# Designing a nanobody against ribosomal protein uS4

The target is the S4 RNA-binding domain of small ribosomal subunit protein uS4 from Opitutus terrae.

Target sequence: TRLDSVVYLLGLAKSRAAARQFVNHGHIRVNGHKVDIASYNVKAGDEIEVKNSPASRQLATRCLEENRIRNVP

Starting nanobody, numbered sequentially along its chain: QVQLVESGGGLVQAGGSLRLSCAASGRTFIILAMGWFRQAPGKERDIVAAIVWDNGITYYADSVKGRFTISRDNAKNTVYLQMNSLKPEDTAVYYCNAKLEQEYSPDYPDSWGQGTQVTVSS

A model of the two together, with the target as the first chain:
Amino acid sequence: TRLDSVVYLLGLAKSRAAARQFVNHGHIRVNGHKVDIASYNVKAGDEIEVKNSPASRQLATRCLEENRIRNVP
Amino acid sequence: QVQLVESGGGLVQAGGSLRLSCAASGRTFIILAMGWFRQAPGKERDIVAAIVWDNGITYYADSVKGRFTISRDNAKNTVYLQMNSLKPEDTAVYYCNAKLEQEYSPDYPDSWGQGTQVTVSS
């Protein structure tokens, strides 16, 4: 499974294109090791981490959450 | 039409444990991933943990790593969050989230539950 697809599915990025950029810019670790290759093959049971950037994690999911939280009727 | 129903929240003392559950039900859907987010009063909603459904790849926020465990039961379309060593800072409304594939509509917004309150007293 491609790392950029995993990043998208986990909700760390709002689109597949954003997920690819998030990986390419070095924001992602797999089992504790930085991986910046979007096509990296992630294996079953691997653990994904975001490098030292809580704001980047929030930004990656922000548009969906903001719409639901701030605009929920 | 898919519903996410959370359960397992409540009041617990610091150091205690809770187990959250979230079941997806409804018309035809394929679960791609599920996870948990939380929102404390006056704060933004933050991701807590997530799991890719078909292969078990996980993510945990740094603040909960080593204390919380996400897991899934494919047969029940249910995701769980085991929360151990709870701290007052974990107090929040916890929301279940699902990324679903529904009948040729891959760009649908994520599905969200209504939330379950977790309160950790010191």
């Amino acid at each position: 499974t491609r790392l950029d697809s995993v990043v998208y599915l986990l909700g760390l990025a709002k689109s597949r294109a954003a997920a690819r950029q998030f990986v390419n810019h070095g924001h992602i670790r797999v089992n504790g090791h930085k991986v910046d290759i979007a096509s990296y093959n992630v294996k079953a049971g691997d653990e994904i981490e975001v490098k030292n950037s809580p704001a980047s994690r929030q930004l990656a999911t922000r548009c969906l959450e903001e719409n639901r939280i701030r605009n929920v009727p | 039409q898919v519903q996410l129903v959370e359960s397992g929240g409540g009041l617990v003392q610091a150091g205690g444990s809770l187990r959250l559950s979230c079941a997806a039900s409804g018309r035809t859907f394929i679960i791609l991933a599920m996870g948990w987010f939380r929102q404390a009063p006056g704060k933004e909603r933050d991701i807590v943990a997530a799991i890719v459904w078909d292969n078990g790849i996980t993510y945990y926020a740094d603040s909960v790593k080593g204390r919380f465990t996400i897991s899934r039961d494919n047969a029940k379309n249910t995701v769980y969050l085991q929360m151990n060593s709870l701290k007052p800072e974990d107090t929040a409304v916890y929301y279940c989230n699902a990324k679903l594939e529904q009948e040729y509509s891959p760009d649908y917004p994520d599905s969200w539950g209504q939330g379950t309150q977790v309160t950790v007293s010191s």

Every structure here, and every gain, loss or tie, is computed rather than measured.

## The CDR loops at the target's L9 and L10

Round 1. We need a binder at least as good as the starting one. Does the variant with L32F, K99S and D110N clear that bar?

Result: No, it is predicted to fall far short. Binder L32 in CDR1 rests on the target's helical L9, K99 in CDR3 lies against target Y8 and L9, and D110 has no steady partner. The variant cannot be placed reliably; a bulkier ring and a shortened side chain may both spoil the fit around L9.

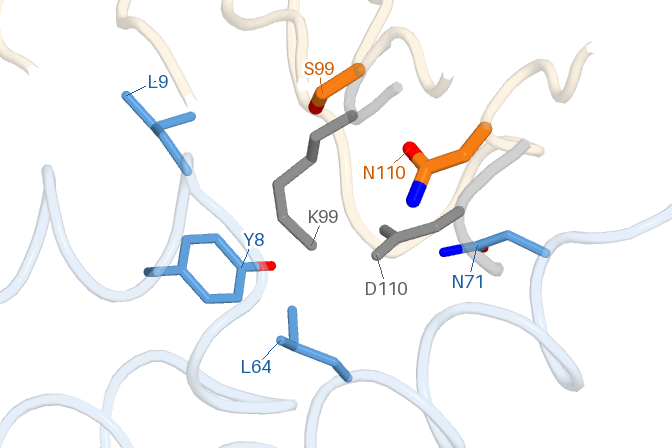
K99S and D110N near target Y8, L9, L64 and N71, with old side chains gray, new ones orange and target residues blue. These views use one predicted model apiece and draw its polar contacts as dashes; the text goes by what most predictions agree on, which may be fewer bonds.

Round 2. How do the CDR2 mutations A50W and N55Y change binding?

Result: They sharply erode predicted binding. Binder A50 sits against target L10, while N55 hydrogen-bonds to target T1, touches A44 and pairs backbones with G45. No dependable complex emerges, perhaps because these sites lack room for aromatic rings.

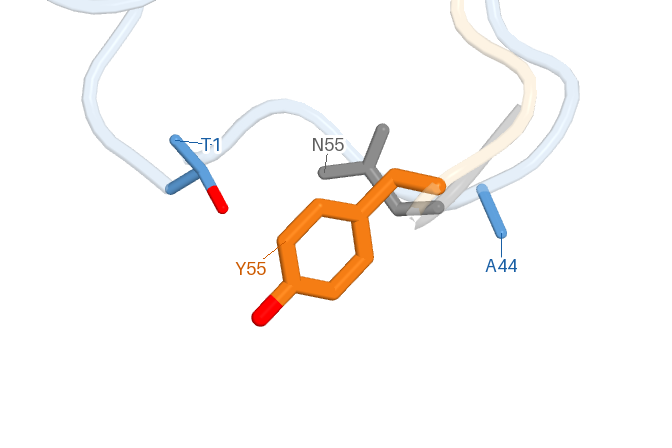
N55Y beside target T1 and A44.

Round 3. Where does A50W with K99Y belong: stronger binder, weaker binder or no change?

Result: A much weaker binder, by prediction. Both mutations put rings where the nanobody meets the target's Y8 to L10 stretch, and its position becomes uncertain. Crowding is plausible, though neither mutation is tested alone.

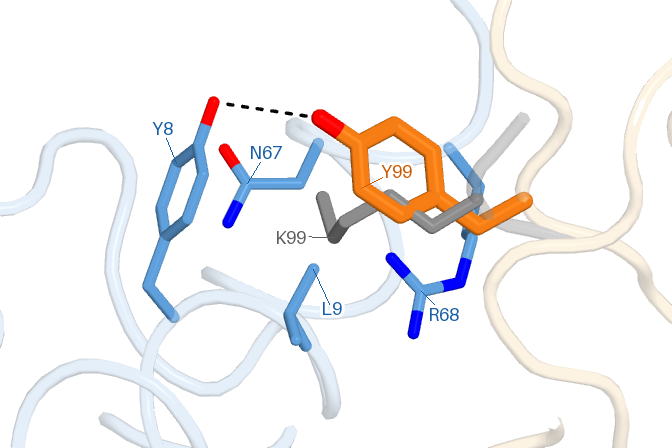
K99Y with target Y8, L9, N67 and R68.

Round 4. Would A33G with A50V make the binder worse or better?

Result: Far worse, as modelled, and without a trustworthy pose. Glycine removes the methyl group that binder A33 in CDR1 offers target L9, while valine adds branching against target L10. Even modest size changes may upset this hydrophobic fit.

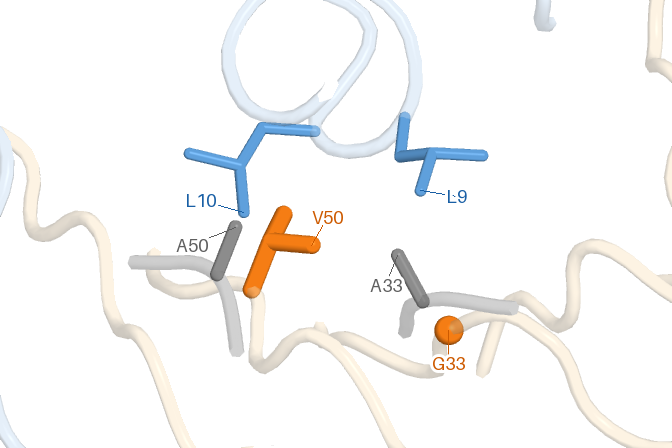
A33G and A50V at target L9 and L10.

Round 5. Does the CDR3 pair K99Q and P106D at least match the working design, still our starting sequence?

Result: No, it is expected to fall short, and its placement is unclear. Glutamine shortens and neutralizes the side chain lying on target Y8 and L9. Binder P106 has no stable contact, but losing a proline could loosen the loop.

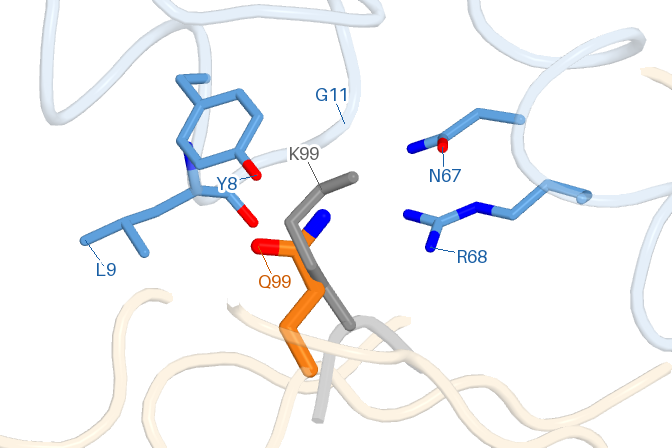
K99Q among target Y8, L9, G11, N67 and R68.

Round 6. What do A33W and K99W do to binding?

Result: They greatly reduce computed binding. Both original binder residues touch target L9, and two tryptophans probably cannot share that space. The model settles on no convincing arrangement.

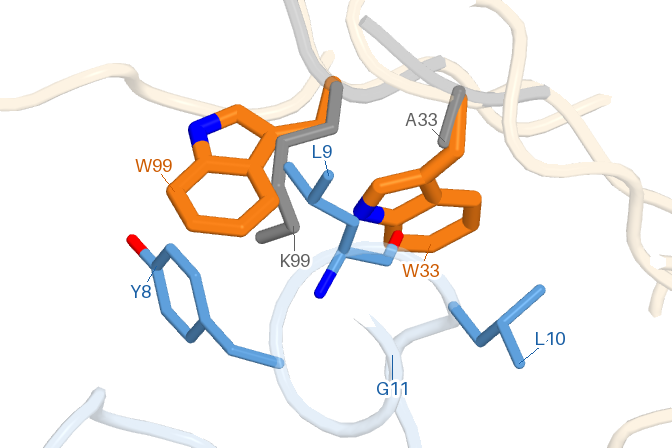
A33W and K99W near target Y8, L9, L10 and G11, with the variant laid onto the earlier design's pose.

## The CDR2 strand and the surrounding loops

Round 7. Is the variant with I51L and T58R in CDR2 stronger, weaker or unchanged?

Result: A stronger binder, by prediction, and our new working design. Binder position 51 only grazes target L10 either way, and position 58 keeps its backbone hydrogen bonds to target D46 and I48. The contacts do not explain the gain. Arginine may suit the acidic target D46 and E47 nearby, although no salt bridge appears.

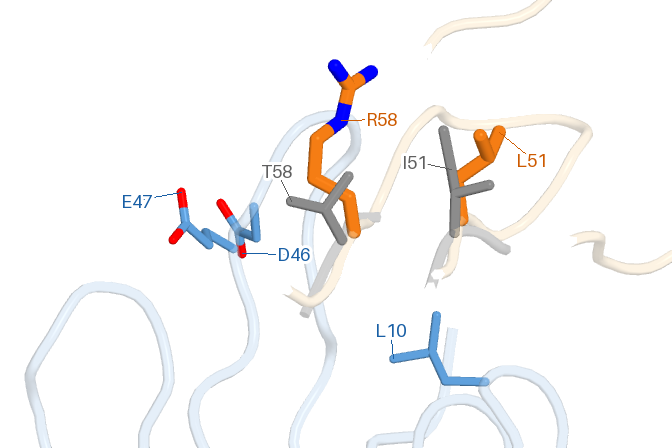
I51L and T58R with target L10, D46 and E47.

Round 8. Suppose we add K99Q and D110S: worse or better?

Result: Worse, in the model. Binder Q99 hydrogen-bonds to the target's L9 backbone and touches L64, but gives up lysine's packing on Y8 and L9. Binder S110 trades a faint contact with target N67 for a hydrogen bond to the L64 backbone. Binder A33 also leaves target L9, so the new bonds may not repay the lost packing.

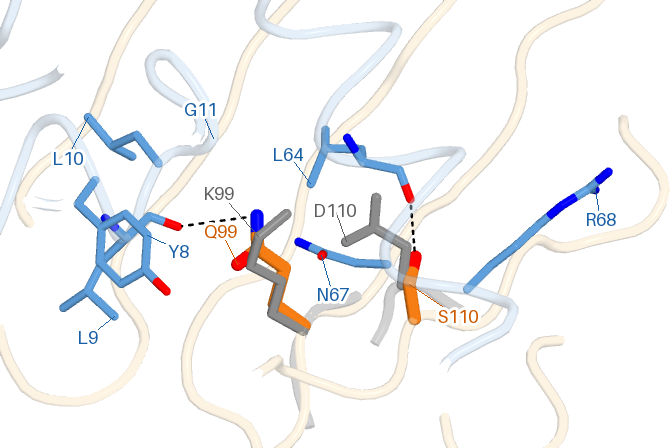
K99Q and D110S near target Y8, L9, L10, L64 and N67, with the old binder laid onto the new pose.

Round 9. Can the variant with G56D, Y59V and D110S hold its own against the working design?

Result: Yes, it is predicted to surpass it, and all three mutations carry forward. In CDR2, Y59 spans target L10, L12, I48, E49 and V50, whereas V59 touches only L10 and I48. Binder positions 56 and 110 remain marginal contacts.

The pose shifts, and framework Y60 gains backbone hydrogen bonds to target I48 and V50. Binder V52 loses target L10, and like-charge proximity moves from binder E44 and target E65 to binder D62 and target E49. Valine favors strands and may let the backbones pair more closely, but its contribution is not isolated.

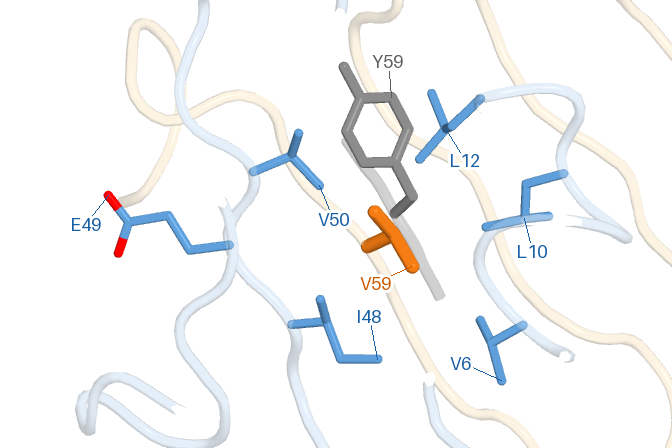
Y59V against target V6, L10, L12, I48, E49 and V50.

Round 10. How is binding affected by I30S in CDR1 together with L51I, which restores the original isoleucine?

Result: Predicted binding rises, and this becomes the working design. Neither position holds a steady target contact before or after. The pose moves, suggesting an indirect effect that the contacts leave unexplained.

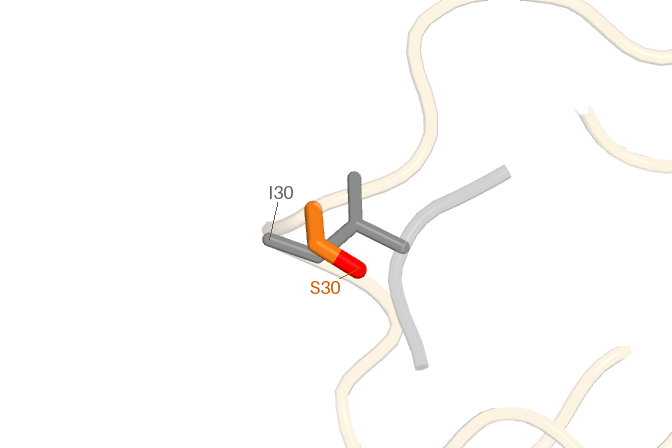
I30S, with no target residue close enough to be drawn.

## CDR3 and CDR2 along the target's helix and strand

Round 11. Which bin takes the CDR3 pair K99Q and E101R: stronger, weaker or no change?

Result: Weaker, as computed. Binder K99 now lies on target L9 and L10, and glutamine keeps both contacts in a shifted pose. Position 101 stays off the target despite its charge reversal, so the contacts offer no clear cause.

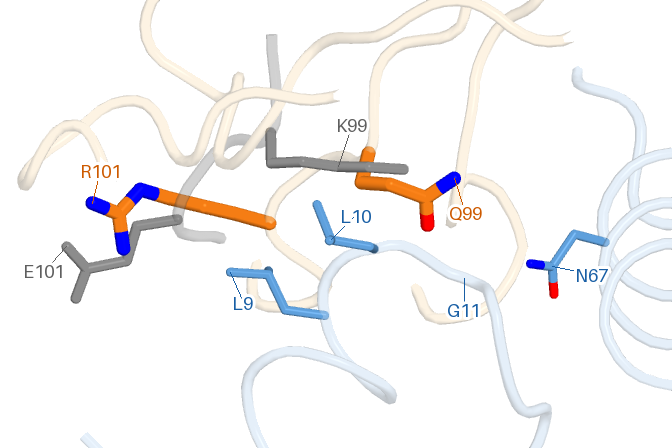
K99Q and E101R with target L9, L10, G11 and N67.

Round 12. Would A50D, I57W and P106R leave us worse or better off?

Result: Far worse off, by prediction, with no credible binding geometry. Aspartate brings a charge to hydrophobic target L10, and tryptophan enlarges the CDR2 side chain fitted against target V42 and I48. Either could be costly. Binder P106 only brushes target Y8 and R16, but an arginine there might repel R16.

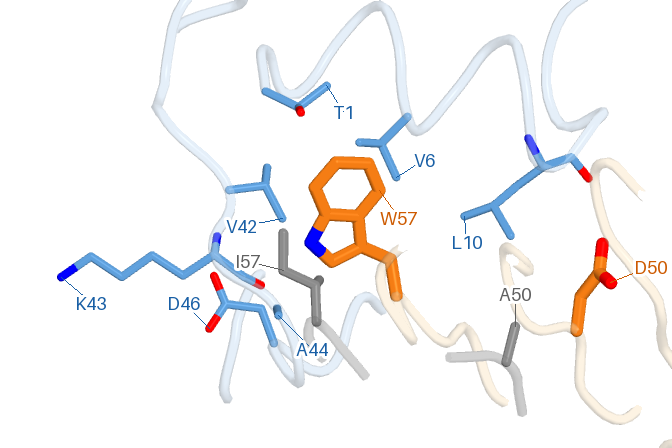
A50D and I57W among target T1, V6, L10, V42, K43, A44 and D46.

Round 13. Is the variant with K99Q and P109E in CDR3 at least as good as the working design?

Result: No, it is expected to fall short. Binder Q99 stays on target L9 and hydrogen-bonds to its backbone, but loses L10. Position 109 has no steady partner either way, while binder D62 picks up target N52. Lost packing or a loop relaxed by removing proline could be responsible.

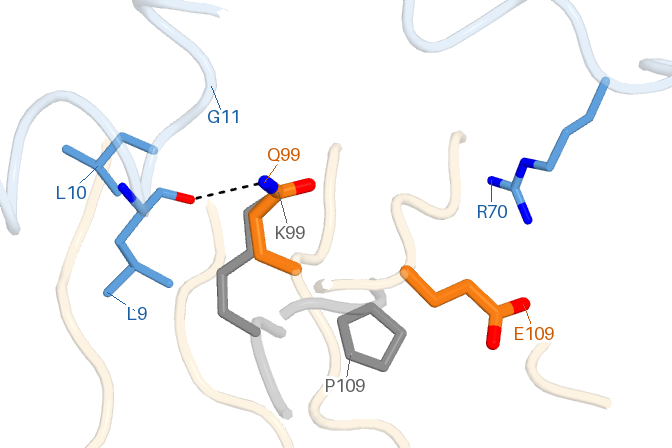
K99Q and P109E near target L9, L10, G11 and R70.

Round 14. What happens to binding with A50I and N55S?

Result: Modelled binding drops steeply. Binder I50 still touches target L10, but the pose shifts and binder A33 and V52 both lose target L9. Serine at 55 keeps the contacts with target A44 and G45 but drops the hydrogen bond to T1. Isoleucine may wedge the surfaces apart, though the missing bond could matter too.

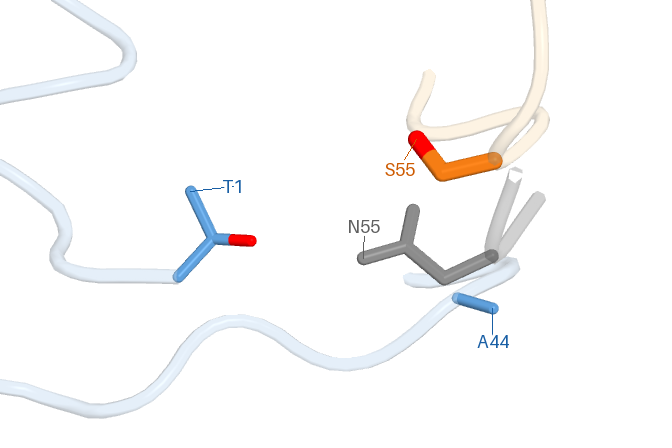
N55S beside target T1 and A44.

Round 15. Do F29S in CDR1, K99Q and E101R give a stronger binder, a weaker one or no change?

Result: Essentially no predicted change, so the working design stays. In a shifted pose, binder Q99 keeps target L9 and L10 and adds a hydrogen bond to the L9 backbone. Only F29S separates this variant from round 11, so it appears to offset that loss. Since position 29, like 101, has no stable target contact, the effect is presumably indirect.

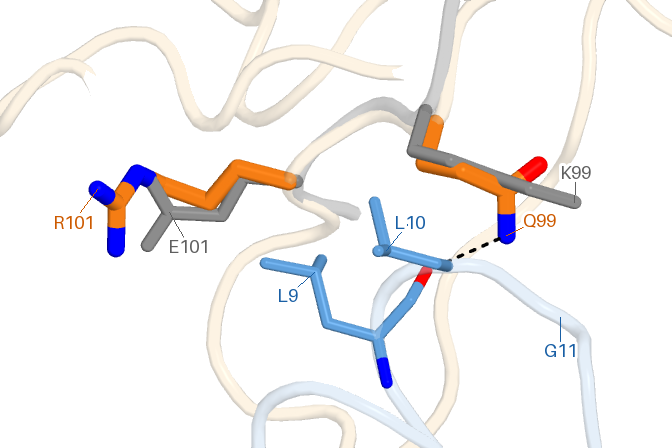
K99Q and E101R with target L9, L10 and G11.

Round 16. Would R58V with Y108R in CDR3 bind worse or better?

Result: Much worse, according to the prediction. Binder V58 retains the backbone bonds to target D46 and I48 and adds contact with E47. Y108, however, covers target Y8 and L9, and arginine there finds no partner. The pose shifts and binder K99 loses target L10, while binder E44 and D62 gain target T61 and N52. Losing the aromatic packing is a likely cause, but losing the charge at 58 may contribute.

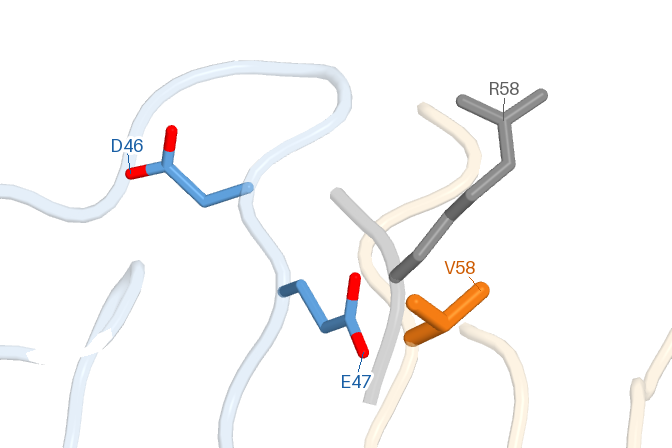
R58V beside target D46 and E47.

## The whole interface

The best design comes from round 10 and carries I30S, G56D, T58R, Y59V and D110S. It is predicted to bind far better than the start, with moderate confidence in the modelled interface.

Final sequence: QVQLVESGGGLVQAGGSLRLSCAASGRTFSILAMGWFRQAPGKERDIVAAIVWDNDIRVYADSVKGRFTISRDNAKNTVYLQMNSLKPEDTAVYYCNAKLEQEYSPDYPSSWGQGTQVTVSS

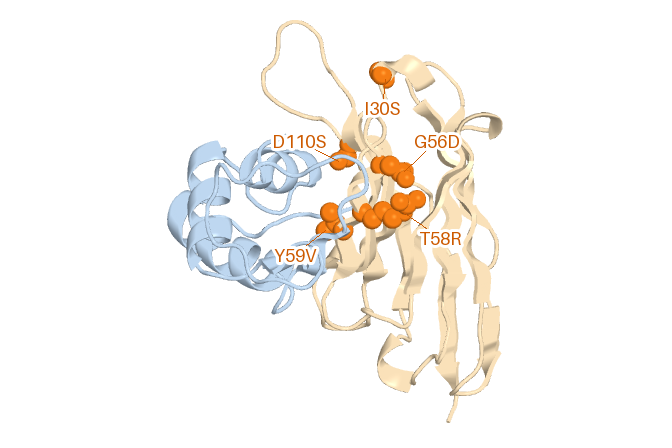
The final complex, with the target pale blue, the binder pale orange and side chains that differ from the start as orange spheres.

The predictions favor close packing around the target's Y8, L9 and L10, supplied by binder L32, A33, A50, V52, K99 and Y108. Keep small alanines at 33 and 50, an aromatic ring at 108 and the long lysine at 99, where no variant with a replacement comes out ahead.

They also favor backbone pairing with the target from G45 to V50, through binder N55, R58, Y60 and D62. Branched hydrophobic side chains at 57 and 59 meet target I48, asparagine at 55 reaches target T1, and arginine at 58 may complement the acidic surroundings.

Avoid bulk or charge against target L10, large rings crowded around L9, and trading packing for an extra hydrogen bond. Since the mutations are tried in combination, these preferences remain inferences.